Our target today is R02472, an uncharacterized protein from Rhizobium meliloti, and our binder is a nanobody of 116 residues.

Here is the target: MRAAAPALSLLLCCTAPANAQQPEPDCRKAVSQMDLNICADQDYRAADAELNKTYRLVVAAMQATDKELGDIDAAYAGALEALKKAQRAWIGYRDGQCELAGFEARGGSMEPMLVSGCLAELTRKRTAELKELMESAEN

And here is the starting design: QLQLVESGGGLVQAGGSMRLSCAASGSISDYRMGWHRQAPGKQRELVAAIAGDVTDYDDSVKGRFTISRDNTKNTVYLQMNSLKVEDTAVYYCARIVLNYGGRYYWGQGTQVTVSS

Predicted starting complex, target first:
């Protein structure tokens, strides 16, 4: 007789979803390394959200540029593809550079904070570059 | 940039006490400050941190170490009691930054050696 209902396999212990809506620490008061890591990640996510918002505006500006130039000569279009190429390369650079920044604390509890801090900083610098590009394209 | 200078380290017998000081070159009242340590062959780790009146400690030092600060002297302290050989490390004062790119600003460190 093979019984073995693995009913417990349902892992009711896994009922706590990874709910991003859990109360986040008050980052003004974060003092534990865990909270510091969480808060550095939040800062990166804020920087990333602003980059994505800015990037969408620059995409629209490059589409408009390509329409104007393409109406003159189809071979003149290419601004959007150049933007996409630049952004893909920048992502690779950001990820590699910030992996390196974490090596100061590799394998330790501080490593995530250092990686996230680097990501946030580089992402904000990129957003500024894209804002300059968008302003030039609109003028 | 804020300069941080640690002092008060040295040799102490197990069970003894020691107080570390971290003098800052400017105001620290609005900053998150920490004491970290790096034992031989180990990564640097947070020992204690303070922001406003909120403090936290690594489990290995709870009940034995106390972080405090005197904002009028721009100084952070670490009172270390009931010292163990395992507390032997270089202790670093740090400003811990979360805004606009998380990072640390370190002091030069002070050696604490606990002998049996």
């Amino acid at each position: 007789m093979r019984a073995a209902a693995p009913a417990l396999s349902l892992l009711l212990c896994c009922t706590a979803p990874a709910n991003a809506q859990q109360p986040e620490p008050d980052c003004r008061k974060a003092v534990s390394q865990m909270d510091l890591n969480i808060c550095a990640d939040q800062d990166y996510r804020a920087a990333d959200a602003e980059l994505n918002k800015t990037y969408r505006l620059v995409v629209a500006a490059m589409q408009a540029t390509d329409k104007e130039l393409g109406d003159i000569d189809a071979a003149y279009a290419g601004a959007l593809e150049a933007l996409k190429k630049a952004q893909r390369a920048w992502i690779g650079y950001r990820d590699g550079q910030c992996e390196l920044a974490g090596f100061e604390a590799r394998g330790g509890s501080m490593e995530p904070m250092l990686v996230s801090g680097c990501l946030a900083e580089l992402t904000r610098k990129r957003t500024a570059e894209l804002k300059e590009l968008m302003e030039s394209a609109e003028n | 940039q804020l300069q941080l200078v640690e002092s008060g380290g040295g040799l102490v017998q197990a069970g003894g006490s020691m107080r570390l000081s971290c003098a800052a070159s400017g105001s620290i009242s609005d900053y998150r400050m920490g004491w970290h340590r790096q034992a031989p062959g180990k990564q640097r780790e947070l020992v204690a941190a303070i922001a406003g009146d909120v403090t936290d400690y690594d489990d290995s030092v709870k009940g034995r170490f106390t972080i405090s600060r005197d904002n009028t002297k721009n100084t952070v302290y670490l009172q270390m009691n009931s010292l163990k050989v395992e507390d032997t490390a270089v202790y670093y004062c740090a400003r811990i930054v979360l805004n606009y790119g998380g990072r640390y600003y370190w002091g030069q460190g002070t050696q604490v050696t606990v002998s049996s």

The structures and binding effects we will discuss, however plausible, are computed predictions rather than measurements. Numbering runs sequentially along each chain, without an antibody scheme.

Let's see how the nanobody sits. Its Arg32, in CDR1, hydrogen-bonds to the backbone of a target loop at Cys27, Arg28 and Ala30, and CDR2 rests along that same loop. CDR3 lies against the target's helices, meeting hydrophobic residues such as Leu36 and Met113 and offering its backbone to target Asp43. The framework joins in around target Gln33, Ala105 and Met110. Each trial edits the best design so far, which we'll call the working design.

## Trial 1: Along CDR3

The bottom line on Leu98Asp + Tyr100Arg + Gly101Trp is poorer predicted binding. In the working design, binder Leu98 lies against target Leu36, Cys39 and Ala40, while the backbone at binder positions 100 and 101 bonds to target Asp43. The variant cannot be placed reliably. Burying a charge at 98 may be costly, but we can't separate the edits.

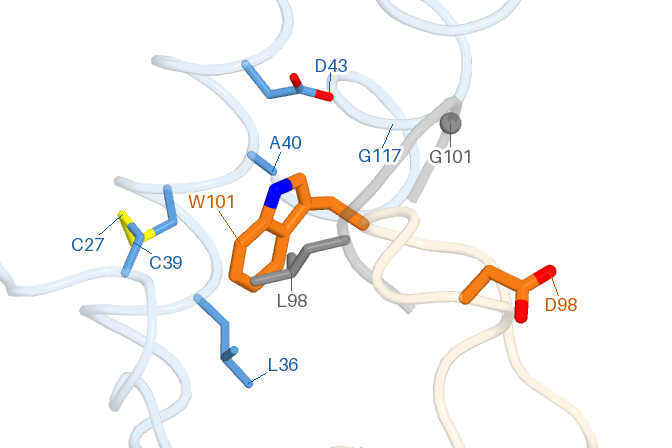
Gly101Trp and Leu98Asp, with the old binder overlaid on the new pose, show old side chains in gray, new ones in orange, and target residues including Leu36, Cys39 and Asp43 in blue. Dashes in these pictures mark polar contacts in a single prediction; the text goes by what most predictions agree on, which may be fewer bonds.

## Trial 2: Isoleucine at 102

Once Gly102Ile is introduced, the nanobody is predicted to become a far weaker binder. This CDR3 glycine only grazes target Asp43, Met113 and Gly117, and with isoleucine no dependable complex emerges. Perhaps a side chain that branches so near the backbone fits poorly here.

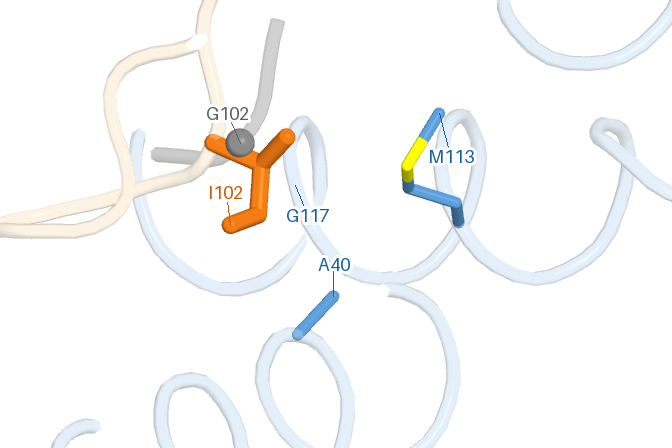
Gly102Ile is shown with target Ala40, Met113 and Gly117.

## Trial 3: CDR1 and CDR3 together

The sequence containing Arg32Pro + Leu98Val + Tyr100Arg is expected to bind much more loosely. Its placement is uncertain, so we reason from the old contacts. Proline cannot supply the hydrogen bonds that binder Arg32 gives the target loop, which makes it a suspect, though this trial doesn't isolate it.

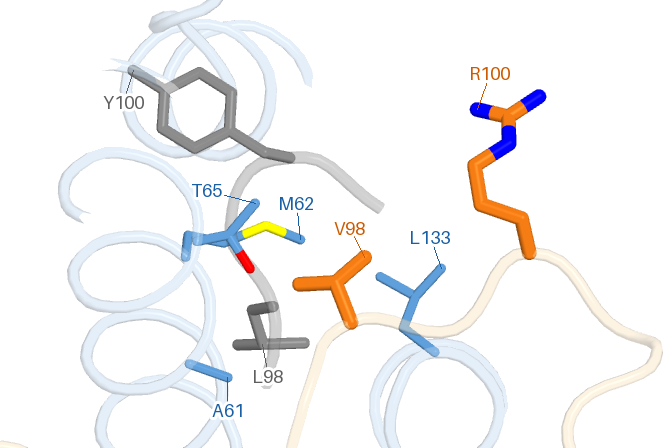
Leu98Val and Tyr100Arg appear with target Ala61, Met62, Thr65 and Leu133, the old binder overlaid on the new pose.

## Trial 4: Valine at 98

For the Leu98Val variant, predicted binding improves. Valine keeps leucine's contacts with target Leu36 and Cys39 and trades Ala40 for Met113. The shorter hydrophobic side chain may settle more comfortably between the helices. We carry Leu98Val forward.

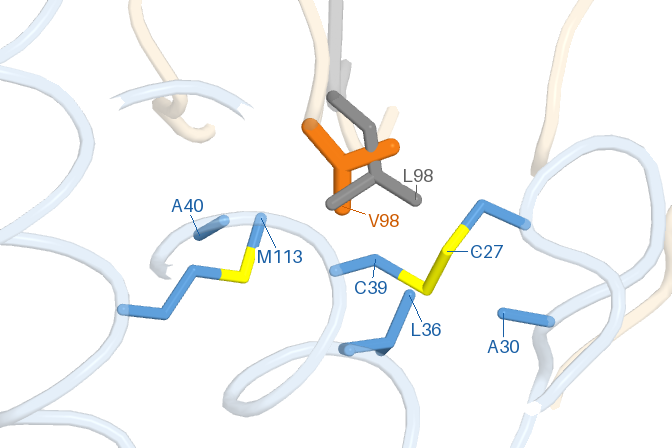
Leu98Val is shown among target Leu36, Cys39, Ala40 and Met113.

## Trial 5: Two glycines and a tyrosine

The Gly52Tyr + Gly101Gln + Tyr104Ile change hurts modelled binding. The new CDR2 tyrosine reaches target Arg28 and Lys29, but binder position 101 loses its backbone bond to target Asp43. Binder Ile104 keeps target Met113 while giving up Gln33, Met110 and Leu114. The CDR3 losses plausibly outweigh the gains.

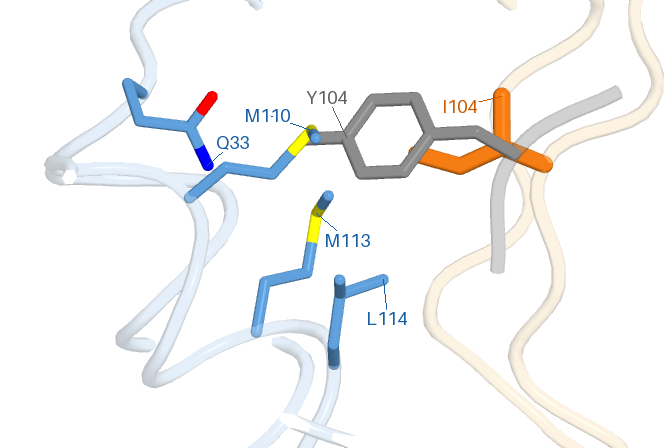
Tyr104Ile is shown with target Gln33, Met110, Met113 and Leu114.

## Trial 6: Arginine at 100

Next is Tyr100Arg, and the computed verdict is roughly neutral for binding. The tyrosine's packing against target Arg124 disappears, while the backbone bond to target Asp43 survives. That suggests the backbone matters more here than the side chain. The working design stays as it is.

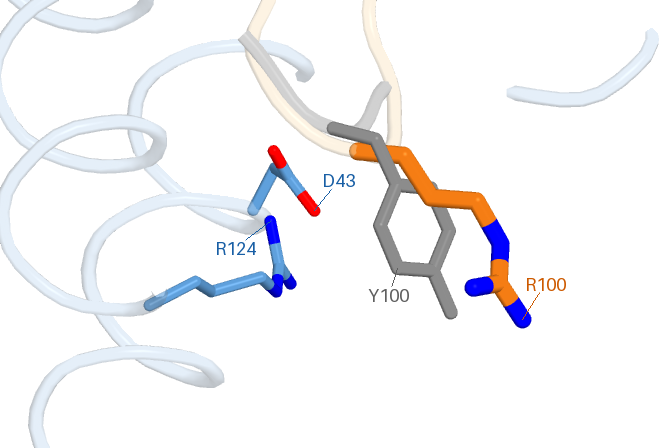
Tyr100Arg is shown with target Asp43 and Arg124.

## Trial 7: Phenylalanine at 104

The bottom line on Tyr104Phe is that predicted binding is about the same. Removing the hydroxyl removes a hydrogen bond to target Gln33, but the ring still covers target Met110, Met113 and Leu114. That bond apparently adds little, and we keep the tyrosine.

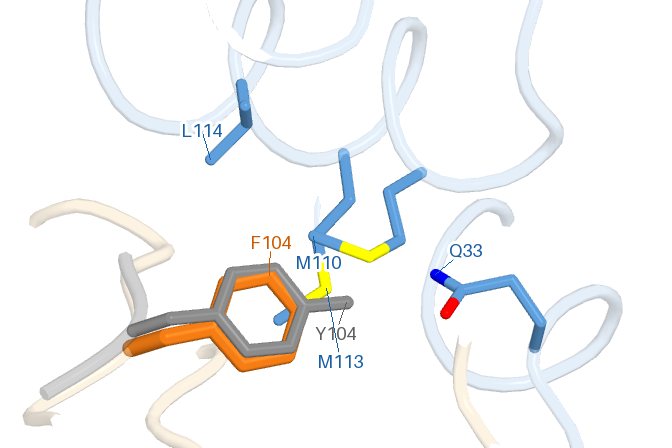
Tyr104Phe appears beside target Gln33, Met110, Met113 and Leu114.

## Trial 8: An edit in each CDR

With Arg32Pro + Ala51Leu + Val98Ile in place, we expect a far weaker binder. The original residues at binder positions 32 and 51 hold the target loop, while Val98 meets the helices. The variant finds no convincing position. Proline at 32 again accompanies a large loss, though the other edits could contribute.

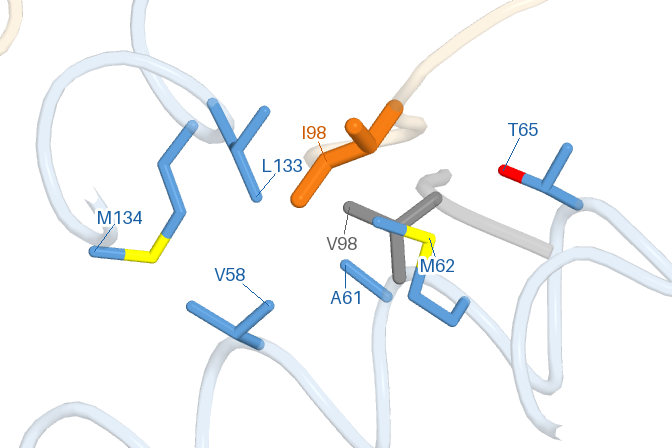
Val98Ile appears with target Val58, Ala61, Met62 and Leu133, the old binder overlaid on the new pose.

## Trial 9: Positions 51, 96 and 102

The sequence containing Ala51Ser + Ile96Leu + Gly102Tyr is predicted to bind more loosely. Binder Leu96 keeps the isoleucine's partners, and Tyr102 gains packing against target Cys39, Ala40, Asp43 and Met113. Meanwhile, binder positions 51 and 54 come off target Lys29, and binder Leu46 leaves target Gln33. Added bulk on one side may shift the nanobody away from the other.

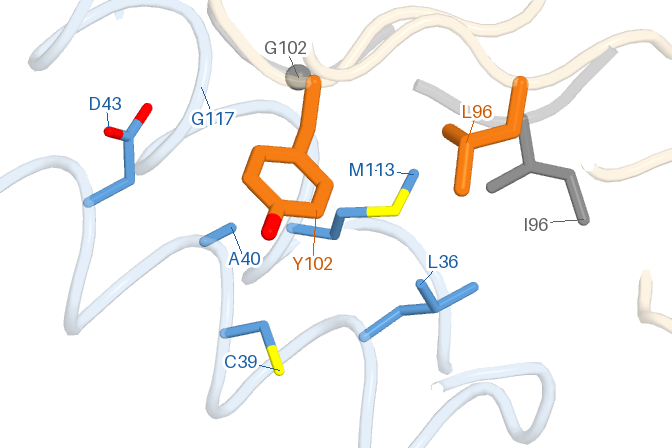
Gly102Tyr and Ile96Leu are shown with target Leu36, Cys39, Ala40, Asp43 and Met113.

## Trial 10: Positions 51, 55 and 104

For Ala51Gln + Thr55Val + Tyr104Val, computed binding deteriorates sharply. Beforehand, binder Ala51 rests on target Lys29, binder Thr55 brushes target Val31, and binder Tyr104 covers the patch around target Met113. Valine would probably cover less, but without a trustworthy structure we can't assign the loss.

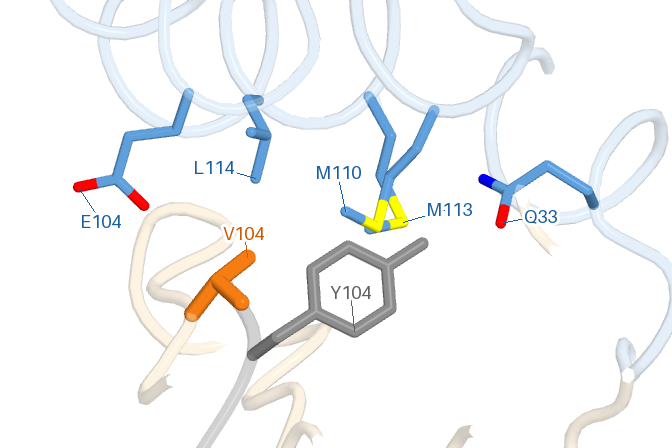
Tyr104Val is shown with target Gln33, Met110, Met113 and Leu114.

## Trial 11: Leucine at 104

The Tyr104Leu change is about neutral for predicted binding. Of the tyrosine's partners, leucine retains only target Met113. Elsewhere, binder Arg44 gains a salt bridge to target Glu104, which may compensate. So a ring seems optional here, although the working design keeps it.

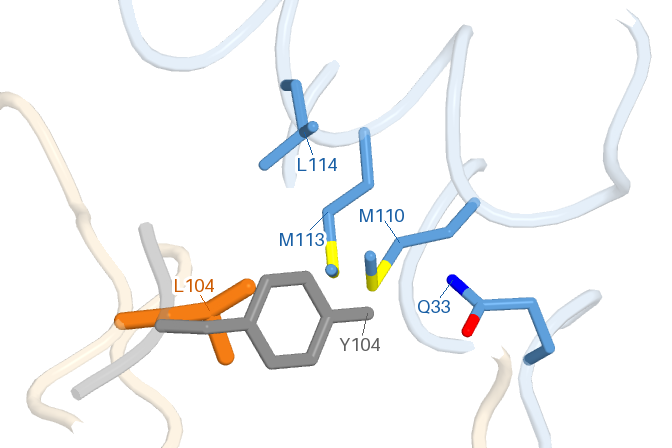
Tyr104Leu appears with target Gln33, Met110, Met113 and Leu114.

## Trial 12: Leucine at 54

Now take Val54Leu, where the modelled verdict is destabilizing for binding. Both versions of this CDR2 residue lean on target Lys29, and the framework even gains hydrogen bonds to target Ser109. The contacts don't explain this result.

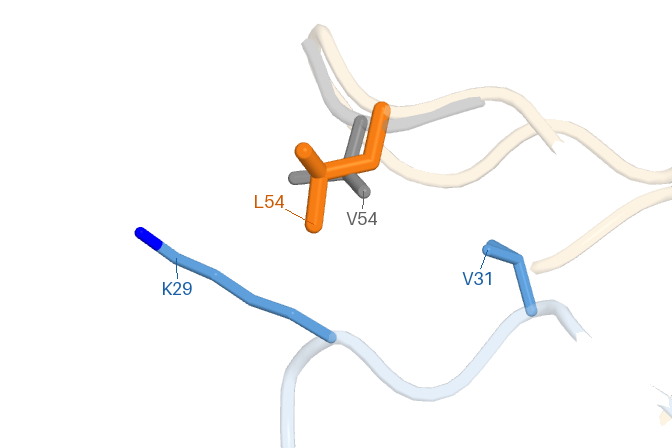
Val54Leu is shown with target Lys29 and Val31.

## Trial 13: Valine at 32

The bottom line on Arg32Val is much poorer predicted binding. In the working design, the arginine bonds to the backbone of target Cys27 and Ala30 and lies against Leu36. With valine, the binding arrangement is unresolved. This edit stands alone, so we can infer that the target loop favors a long hydrogen-bond donor.

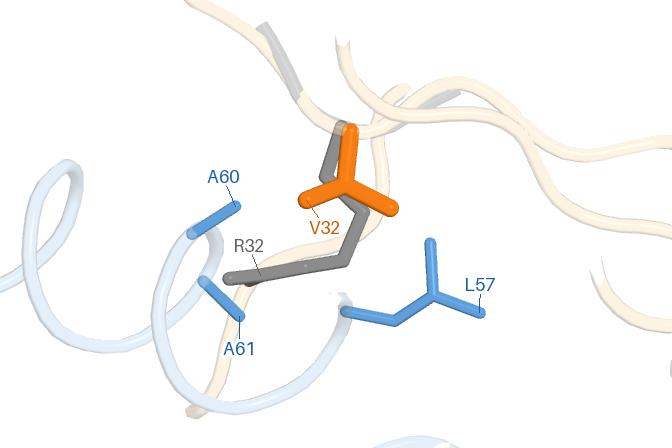
Arg32Val appears with target Leu57, Ala60 and Ala61, the old binder overlaid on the new pose.

## Trial 14: Methionine at 49

Once Ala49Met is introduced, the nanobody is predicted to bind far more weakly. This CDR2 alanine sits directly against target Val31. We get no reliable picture of the variant, but there is probably too little room for methionine.

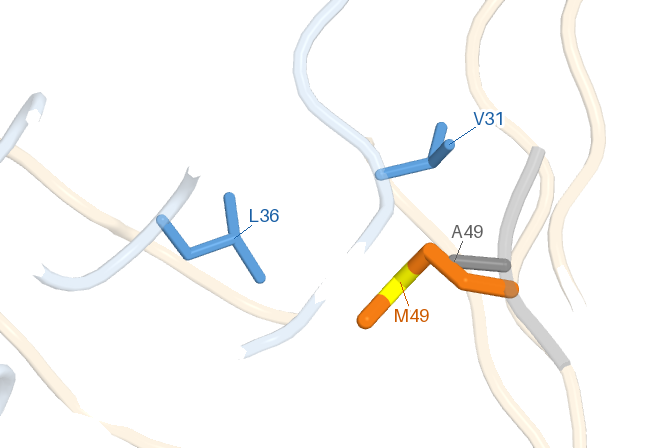
Ala49Met is shown with target Val31 and Leu36.

## Trial 15: Positions 49, 54 and 100

The sequence containing Ala49Phe + Val54Asp + Tyr100His is expected to hold the target much more loosely. The replaced side chains meet target Val31, Lys29 and Arg124, respectively, and the new contacts are uncertain. Crowding at binder position 49 would agree with the methionine result, though the other edits may share the cost.

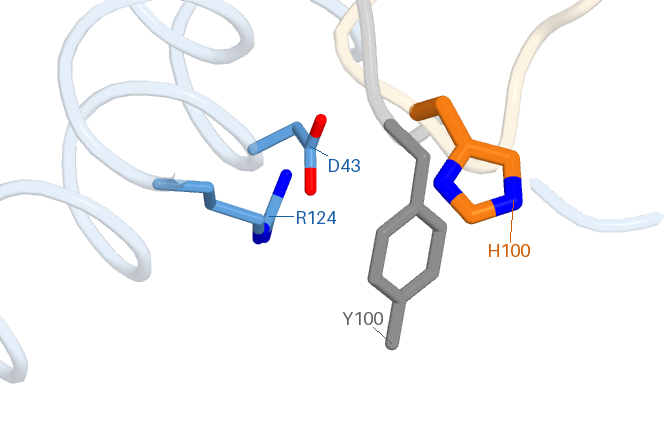
Tyr100His is shown with target Asp43 and Arg124.

## Trial 16: Alanine at 102

For the Gly102Ala variant, predicted binding improves greatly. Where glycine hardly reaches the target, the new methyl group nestles against target Ala40 and Met113, although binder Ile96 and Val98 lose touch with that methionine. Alanine probably fills a small gap that suits isoleucine and tyrosine less well, and it may also stiffen CDR3. Gly102Ala joins Leu98Val in the working design.

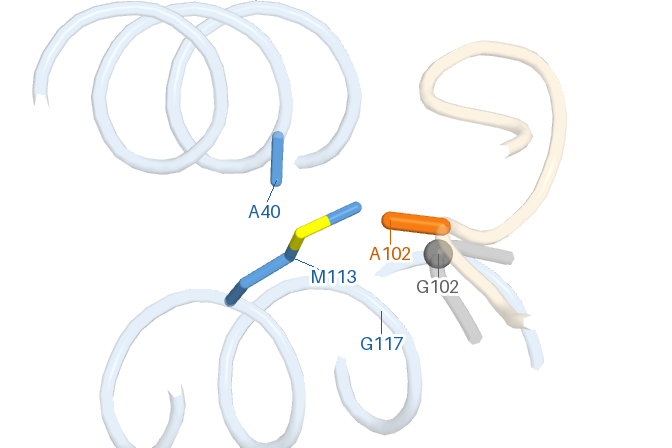
Gly102Ala is shown with target Ala40, Met113 and Gly117.

## Trial 17: Positions 32, 56 and 100

The Arg32Lys + Asp56Phe + Tyr100Asp change helps computed binding. Lysine preserves the arginine's contacts and adds a bond to the backbone of target Arg28. In CDR2, phenylalanine offers target Val31 and Ser32 a larger, nonpolar neighbor. Binder Asp100 keeps the backbone bond to target Asp43 but loses the packing against target Arg124. Binder Tyr104 also regains its bond to target Gln33, absent from the preceding model. No single edit can take the credit, and all three go forward.

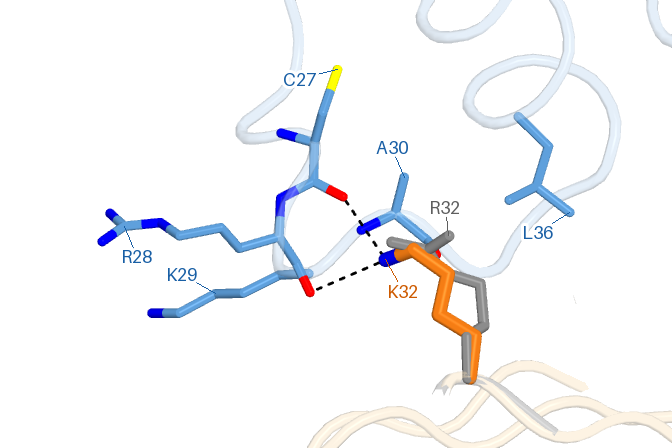
Arg32Lys appears with target Cys27, Arg28, Ala30 and Leu36, the old binder overlaid on the new pose.

## Trial 18: Glutamate at 98

For Val98Glu, the predicted verdict is destabilizing for binding. Valine sits against target Leu36 and Cys39, whereas glutamate only skims target Cys27, Cys39 and Asp43. A carboxylate is probably ill suited to a hydrophobic spot with another acid nearby, so valine stays.

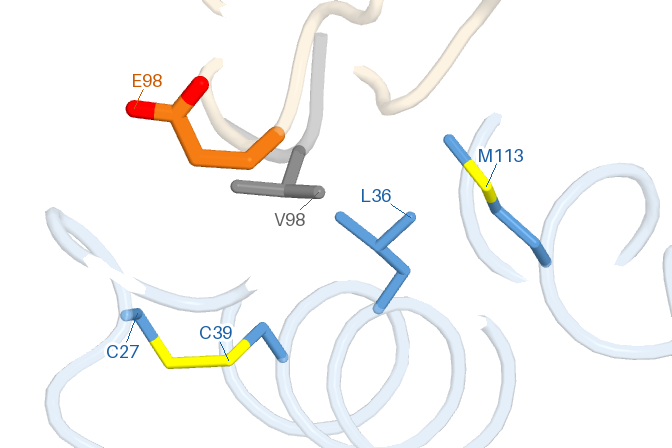
Val98Glu is shown with target Cys27, Leu36, Cys39 and Met113.

## What this target wants

The best design of the series carries Arg32Lys + Asp56Phe + Leu98Val + Tyr100Asp + Gly102Ala. It is predicted to bind far better than the start, with a confidently modelled interface.

Here is its sequence: QLQLVESGGGLVQAGGSMRLSCAASGSISDYKMGWHRQAPGKQRELVAAIAGDVTFYDDSVKGRFTISRDNTKNTVYLQMNSLKVEDTAVYYCARIVVNDGARYYWGQGTQVTVSS

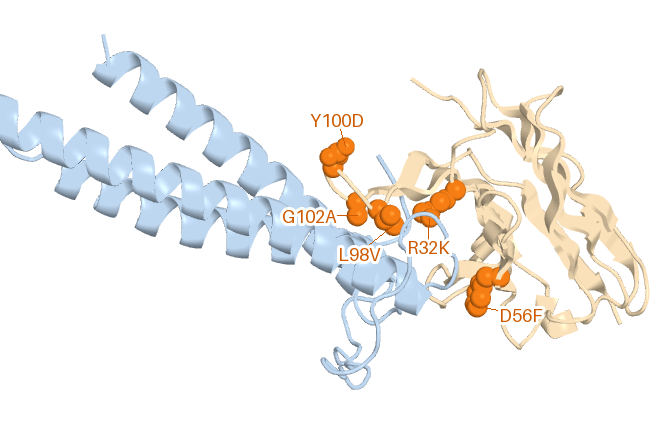
The whole final complex shows the target in pale blue, the binder in pale orange, and side chains that differ from the start as orange spheres.

Against the target loop from Cys27 to Ser32, the predictions favor a long, positively charged hydrogen-bond donor, lysine or arginine, at binder position 32. Beside it, they favor a small alanine at binder position 49 and valine at 54. Phenylalanine at 56 fits, though we have seen it only in combination.

Against the target's helices, they favor compact hydrophobic side chains on the binder: valine at 98 and, especially, alanine at 102. Binder positions 100 and 101 hold target Asp43 through their backbone, and 100 accepts tyrosine, arginine or, with other edits, aspartate. Binder position 104 meets target Met113 and does about equally well with tyrosine, phenylalanine or leucine.

They disfavor removing the donor at binder position 32, adding bulk at 49, lengthening 54 to leucine, placing an acid at 98, or putting isoleucine at 102. And since several variants gain contacts yet fare worse, the predictions seem to reward a side chain that fits its space while leaving the rest of the interface seated.